Client: The target is a DUF3343 domain-containing protein from Intestinibacter: MNEMYIISFNSTHQAIKCDKVFGKNEMDYAVLPTPREITQSCGISIKFSIENIDNVKEIIDENQIEYKGMYKIFKQDGKKQVEEIN

The starting nanobody, numbered sequentially, is: EVQLVESGGGLVQPGGSLRLSCAASGYTDSIYLTGWYRQAPGKGREFVAAILRRGTTLYADSVKGRFTISRDNSKNTVYLQMNSLRAEDTAVYYCAAFLDDENGDTYWGQGTQVTVSS

Predicted complex (target, then binder):
Amino acid sequence: MNEMYIISFNSTHQAIKCDKVFGKNEMDYAVLPTPREITQSCGISIKFSIENIDNVKEIIDENQIEYKGMYKIFKQDGKKQVEEIN
Amino acid sequence: EVQLVESGGGLVQPGGSLRLSCAASGYTDSIYLTGWYRQAPGKGREFVAAILRRGTTLYADSVKGRFTISRDNSKNTVYLQMNSLRAEDTAVYYCAAFLDDENGDTYWGQGTQVTVSS
């Protein structure tokens, strides 16, 4: 797999809230350091599977989790690319 | 309220090692994440490493493989073992505790200087 999807946050508080909620709901996710390409973000991000994006968005809305953005991270011509997908 | 006290900084030669300690006191049961951050002169504060309550560890790319974060719950202390130190690791290192309360309360230590110089 040459791509991954992450949620980034404006504050560590919201990242923690997301981690707690996703863990409680037994989501398929991982906690990662925020990639260097995403600036003006806290240092902690959540990786999720794109197949689950509808459920991810539903859980976020139900729990009023505030996030900075959702991003696709992939390589094109040997360079790391970051695209916002929300 | 949580109080954090860092220790273990100092002067070390390149390639050397230091172990930083962050001792927490007060309402420590609410700490969800303890992290290390550093600030070099004239630069912004940057993320170094974190450990979550459940034990998951995170590292900035610049320190991965050289630094290890760990926790001793019996002492309410988080450690940062820094190996293979480089001049660019020179900074004031800060410990921060992030709580899982409604307000998102965050507490910072006073900082400990790490200087890597030949």
């Amino acid at each position: 797999m040459n791509e991954m999807y992450i949620i980034s946050f404006n504050s560590t508080h919201q990242a923690i809230k997301c981690d707690k909620v996703f863990g409680k709901n037994e989501m398929d996710y991982a906690v990662l350091p925020t990639p260097r390409e995403i600036t003006q973000s806290c240092g902690i991000s959540i990786k999720f599977s794109i197949e689950n994006i509808d459920n991810v968005k539903e859980i976020i809305d139900e729990n009023q989790i505030e996030y900075k953005g959702m991003y696709k991270i992939f390589k094109q011509d040997g360079k790391k690319q970051v695209e916002e997908i929300n | 309220e949580v109080q954090l006290v860092e220790s273990g900084g100092g002067l070390v030669q390149p390639g050397g090692s230091l172990r930083l300690s962050c001792a927490a006191s007060g309402y420590t049961d609410s700490i969800y994440l303890t992290g290390w951050y550093r600030q070099a002169p004239g630069k912004g504060r940057e993320f170094v490493a974190a450990i979550l309550r459940r034990g998951t560890t995170l590292y900035a790319d610049s320190v991965k493989g050289r630094f290890t974060i760990s926790r001793d719950n019996s002492k309410n202390t988080v450690y940062l073992q820094m190996n293979s130190l480089r001049a660019e690791d020179t900074a004031v290192y800060y410990c921060a505790a992030f709580l899982d309360d409604e307000n998102g309360d965050t507490y910072w230590g006073q900082g400990t200087q790490v200087t890597v110089s030949s």

Consultant: All structures and outcomes here are model predictions, untested by experiment.

Client: Would p.Phe98Tyr + p.Gly104Tyr be preferred over the starting design?

Consultant: No, predicted binding is far weaker. In CDR3, Phe98 packs against target Thr12 and Ile16, while Gly104 grazes target His13. The variant has no reliable pose, so neither tyrosine can be singled out.

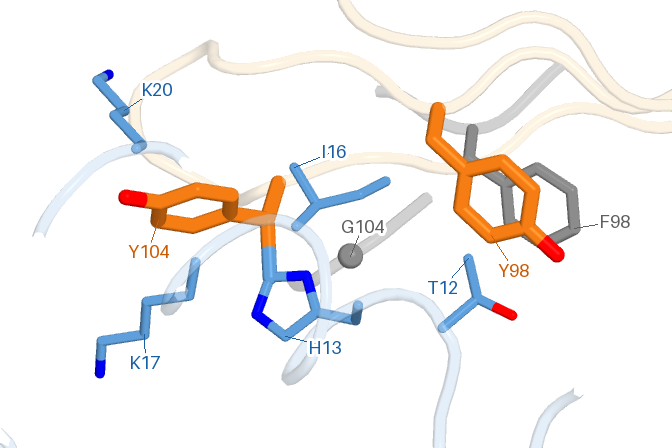
Binder p.Phe98Tyr + p.Gly104Tyr near target Thr12, His13 and Ile16, with old side chains gray, new ones orange and target residues blue. Only one of the repeated predictions is pictured each time, with dashes for its possible hydrogen bonds; the text goes by what most predictions agree on, which may be fewer bonds.

Client: Hypothetically, would p.Tyr32Phe make binding worse or better?

Consultant: Much worse, by prediction. CDR1's Tyr32 rests against target Ile16, Asp19 and Lys20, hydrogen-bonding to Asp19. Removing just its hydroxyl leaves no dependable pose, suggesting that this bond anchors the loop.

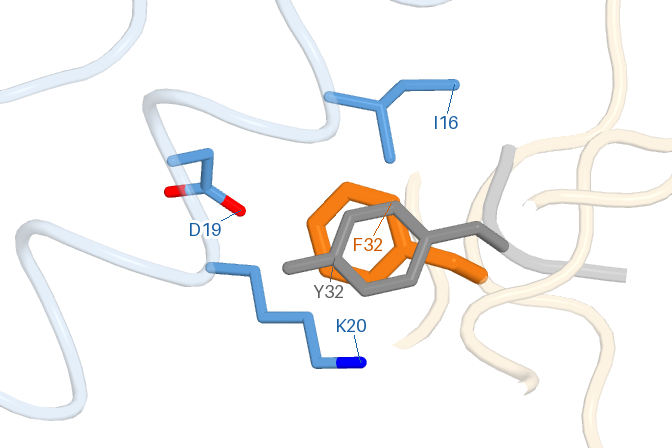
Binder p.Tyr32Phe beside target Ile16, Asp19 and Lys20.

Client: What's the verdict on p.Tyr32Lys + p.Asp101Leu?

Consultant: Very unfavorable in the model, with no settled pose. Lysine could pair with target Asp19, but lacks the tyrosine ring. CDR3's Asp101 only brushes target His13, making position 32 the likelier cause.

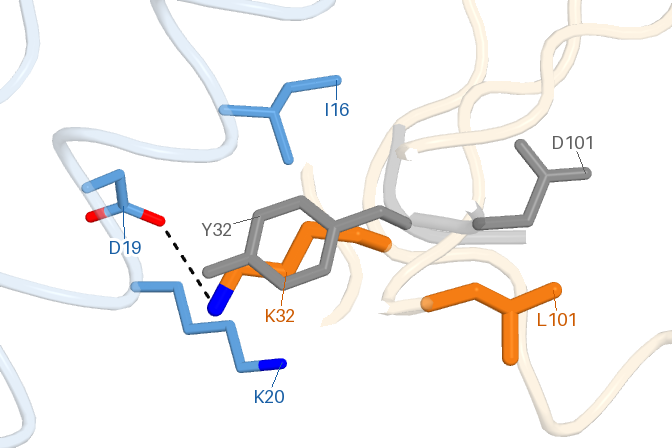
Binder p.Tyr32Lys + p.Asp101Leu, with target Ile16, Asp19 and Lys20.

Client: What consequence does p.Asn103Ala + p.Gly104Glu have?

Consultant: Predicted binding strengthens, making this the running best. Both original CDR3 residues merely skim target His13. Ala103 makes no lasting contact, but Glu104 packs against His13 and forms a backbone hydrogen bond with it. Binder Phe98 also gains packing there, and Asp105 a backbone hydrogen bond. The pair may seat the loop better around the histidine.

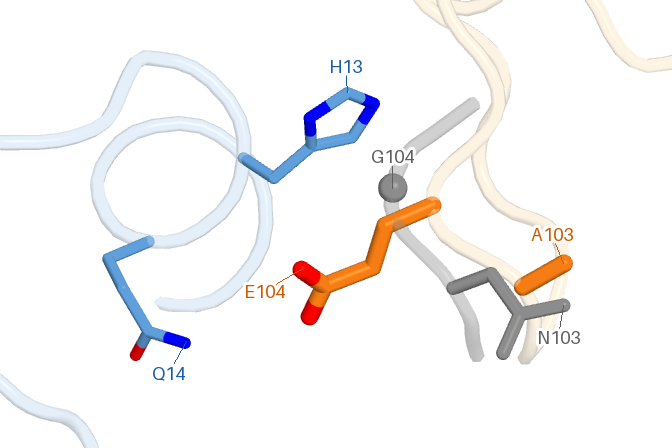
Binder p.Asn103Ala + p.Gly104Glu near target His13 and Gln14.

Client: Does p.Phe98Ile + p.Asp105Asn render the binder less effective?

Consultant: Yes, far less in the prediction, and its placement is uncertain. Phe98's ring covers target Thr12, His13 and Ile16, which branched isoleucine may do poorly. Position 105, hydrogen-bonded through the backbone to His13, loses its charge too, so either change could matter.

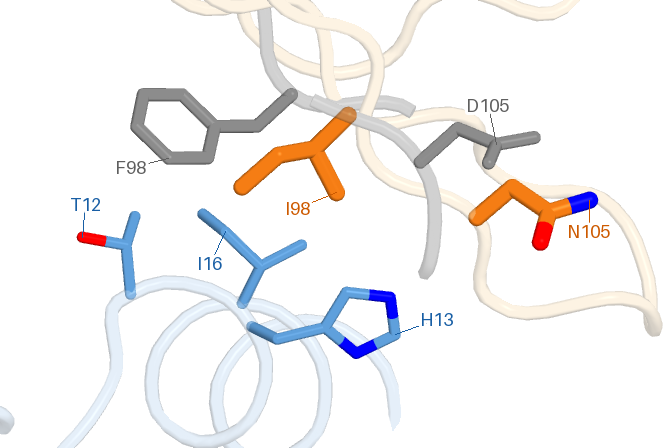
Binder p.Phe98Ile + p.Asp105Asn by target Thr12, His13 and Ile16.

Client: Would p.Leu52Tyr + p.Leu58Phe be preferred over the running best?

Consultant: No, the running best is expected to bind far better. In CDR2, Leu52 grazes target Asp19 and Val31, while Leu58 lies against target Val31, Leu32 and Ile44. No trustworthy pose emerges, perhaps because the rings crowd this surface.

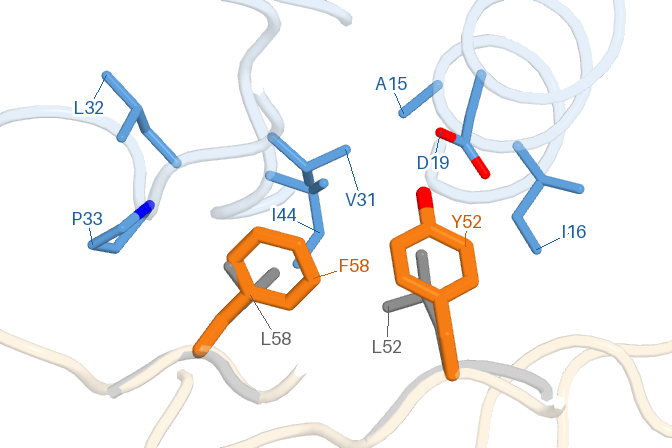
Binder p.Leu52Tyr + p.Leu58Phe laid onto the earlier pose, near target Asp19, Val31, Leu32 and Ile44.

Client: Would p.Leu99Asp make binding worse or better?

Consultant: Worse, as modelled. CDR3's Leu99 has a backbone hydrogen bond to target His13, whereas aspartate only brushes His13 and Ile16. Another negative charge may unsettle this already acidic loop.

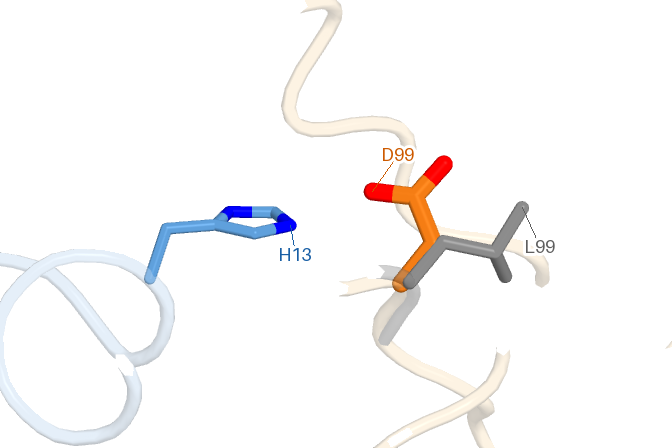
Binder p.Leu99Asp beside target His13.

Client: What's the verdict on p.Asp105Ile + p.Thr106Gly?

Consultant: Strongly unfavorable for predicted binding, with no credible pose. Asp105 makes a backbone hydrogen bond to target His13, which Thr106 scarcely reaches. A branched side chain next to flexible glycine could alter the CDR3 shape supporting that bond.

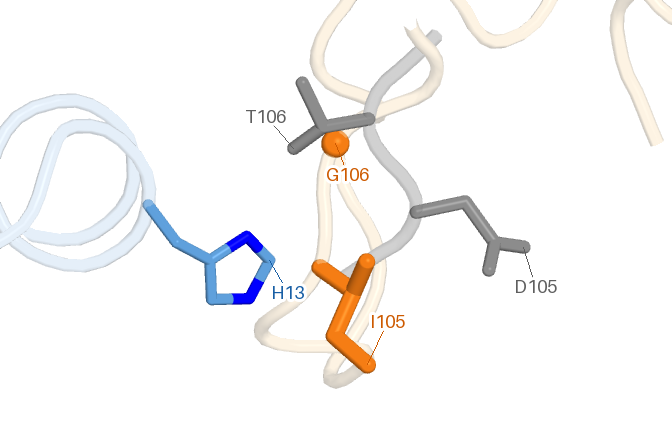
Binder p.Asp105Ile + p.Thr106Gly near target His13.

Client: What does p.Tyr59Leu do to binding?

Consultant: It strengthens computed binding and joins the running best. Both residues at this CDR2 position only graze target Pro33, so the contacts don't explain the gain.

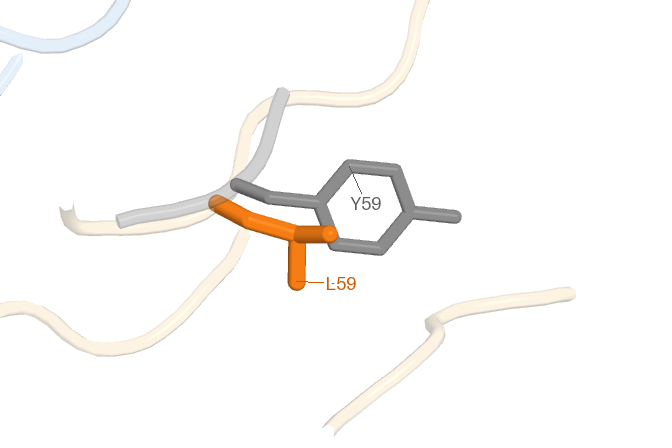
Binder p.Tyr59Leu, with no target residue close enough to draw.

Client: Does p.Leu58Arg + p.Leu99Lys make the binder less effective?

Consultant: Yes, predicted binding falls sharply, and the pose is unresolved. Leu99 now only skims target His13, but Leu58 sits on hydrophobic target Val31, Leu32 and Ile44, probably a poor place for arginine's charge. Neither change is isolated.

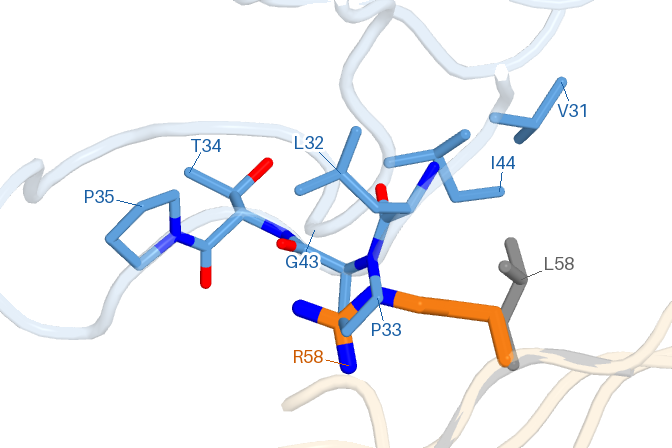
Binder p.Leu58Arg laid onto the earlier pose, near target Val31, Leu32, Pro33 and Ile44.

Client: Would p.Phe98Leu be preferred over the running best?

Consultant: No, it is predicted to bind much more weakly. Packing against target Thr12, His13 and Ile16 gives way to an uncertain pose. Leucine is still hydrophobic, so phenylalanine's flat ring appears to matter.

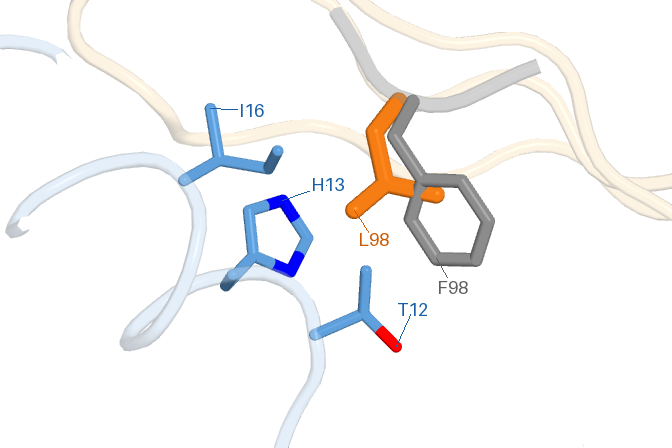
Binder p.Phe98Leu by target Thr12, His13 and Ile16.

Client: Would p.Asp100Trp be worse or better?

Consultant: Far worse for modelled binding. CDR3's Asp100 lies against target Lys20, a salt-bridge partner in the starting design. Tryptophan contacts both target Lys17 and Lys20, but its extra surface apparently cannot replace a complementary charge.

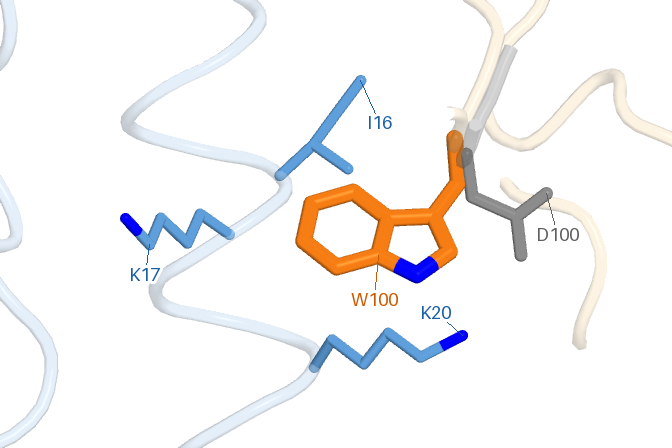
Binder p.Asp100Trp near target Ile16, Lys17 and Lys20.

Client: What's the verdict on p.Tyr32Ser + p.Leu52Ile?

Consultant: Very unfavorable, the model says. Ile52 sits more closely against target Val31, but Ser32 only brushes target Ile16, losing tyrosine's packing and its bond to Asp19. Binder Leu33 also leaves target Ile44, and Asp100 leaves target Lys20. Serine's hydroxyl probably lacks the reach that the ring provides.

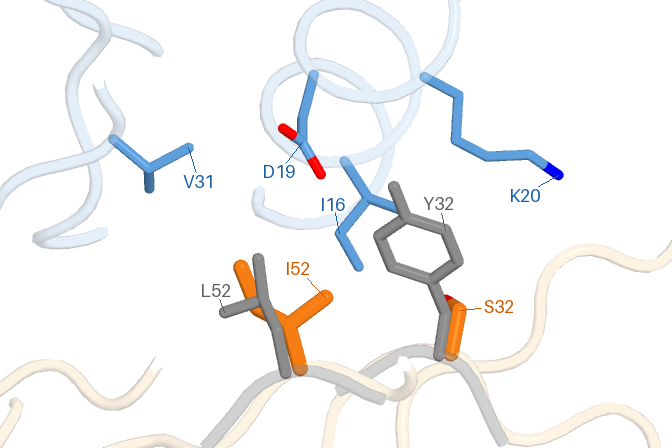
Binder p.Tyr32Ser + p.Leu52Ile, with target Ile16, Asp19, Lys20 and Val31.

Client: What consequence does p.Leu58Phe + p.Phe98Tyr have?

Consultant: Expected binding becomes much weaker. Tyr98 keeps the same target partners and Phe58 adds target Pro33, but framework Phe47 loses target Ile44. Added bulk may displace that neighbor, though either change could be responsible.

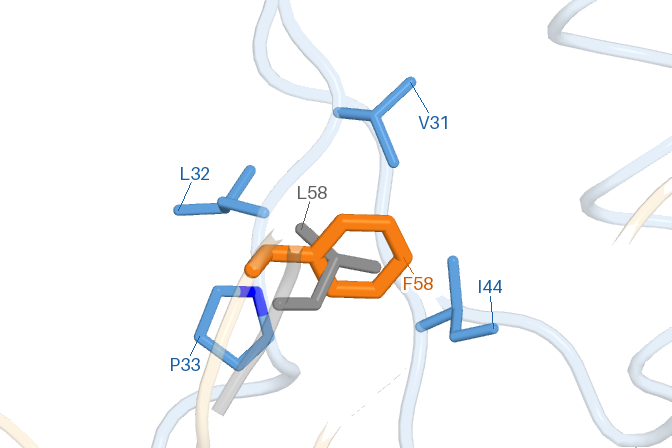
Binder p.Leu58Phe by target Val31, Leu32, Pro33 and Ile44.

Client: Does p.Leu58Val + p.Leu59Pro render the binder less effective?

Consultant: No, it is predicted to be more effective, and becomes the running best. Val58 keeps target Val31 and Leu32, trading Ile44 for Pro33, and binder Leu33 gains target Thr12. Pro59, like leucine, hardly reaches target Pro33. Compact valine may fit better, or proline may stiffen the backbone; their contributions can't be separated.

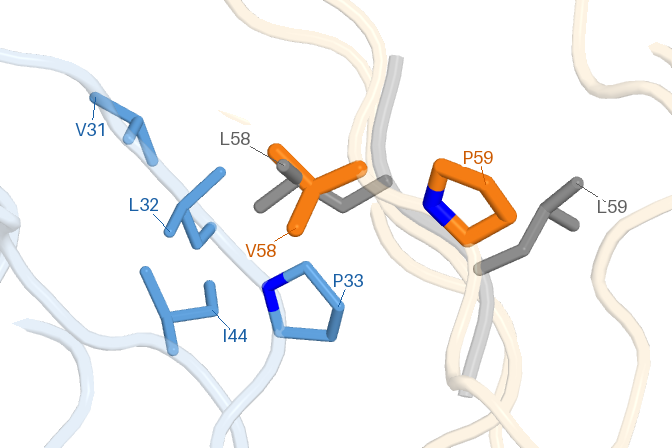
Binder p.Leu58Val + p.Leu59Pro near target Val31, Leu32, Pro33 and Ile44.

Client: Would p.Ala50Trp + p.Asp105Glu be preferred over the running best?

Consultant: No, computed binding is far weaker. CDR2's Ala50 just grazes target Ile44, whereas tryptophan spreads over target Val31, Leu32, Pro33 and Ile44, and the pose shifts. Despite other new contacts, binder Tyr32 loses target Lys20, binder Leu33 loses target Thr12 and Ile16, and Glu105 lacks the backbone bond to target His13. The large ring may lever the binder out of position.

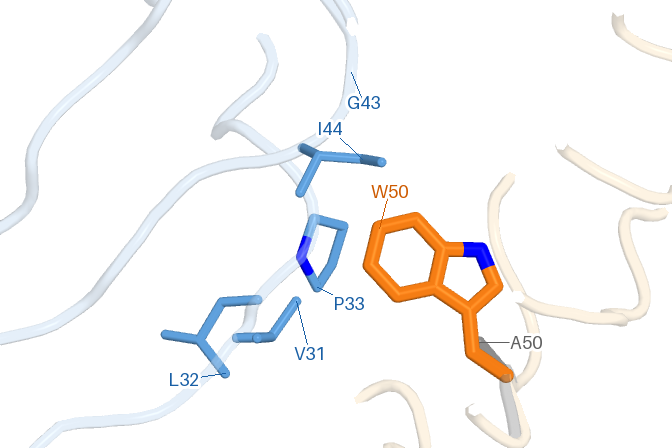
Binder p.Ala50Trp near target Val31, Leu32, Pro33 and Ile44, with the old binder laid onto the new pose.

Client: Hypothetically, would p.Phe98Arg make binding worse or better?

Consultant: Much worse, by prediction. Arginine retains target Thr12, His13 and Ile16, even hydrogen-bonding to His13. But binder Val58 loses target Val31, Asp100 loses target Lys20, and Glu104 loses its backbone bond to His13. Phenylalanine's shape seems to keep the wider interface aligned.

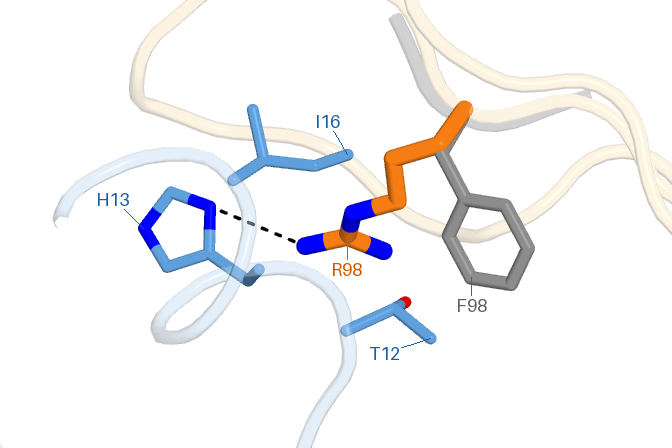
Binder p.Phe98Arg by target Thr12, His13 and Ile16.

Client: Which design is best overall?

Consultant: The one carrying p.Leu58Val + p.Tyr59Pro + p.Asn103Ala + p.Gly104Glu, which has a confidently modelled interface and far better predicted binding than the start: EVQLVESGGGLVQPGGSLRLSCAASGYTDSIYLTGWYRQAPGKGREFVAAILRRGTTVPADSVKGRFTISRDNSKNTVYLQMNSLRAEDTAVYYCAAFLDDEAEDTYWGQGTQVTVSS

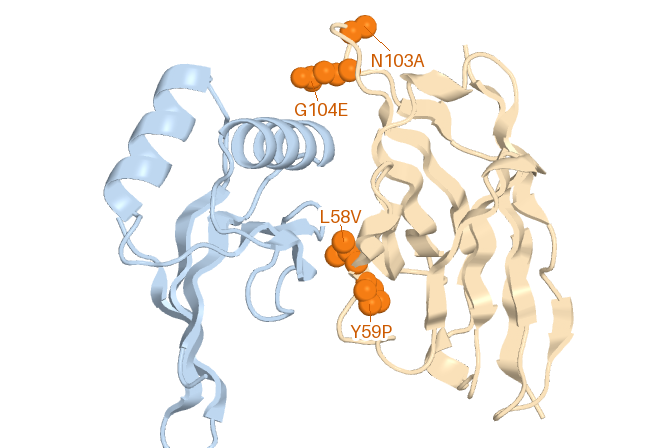
The final complex, with the target pale blue, the binder pale orange and side chains differing from the start as orange spheres.

Client: What does this target want from a binder?

Consultant: Along the target's helical surface, the predictions favor Tyr32, with both ring and hydroxyl, at Ile16, Asp19 and Lys20, and Phe98 over Thr12, His13 and Ile16. They favor complementary charges, with binder Arg54 bridging to target Asp19 and Asp100 to target Lys20, plus backbone bonds from Glu104 and Asp105 to target His13.

On the target's strands, they favor compact, nonpolar Val58, followed by Pro59, against Val31, Leu32 and Pro33, with binder Leu33 and Phe47 covering target Ile44.

They argue against replacing binder Tyr32 or Phe98, acid at 99 and tryptophan at 100. Less certainly, since these come paired with other changes, they disfavor bulk at 50, rings or positive charge at 58, and replacing Asp105. An added contact helps little when the established ones are lost.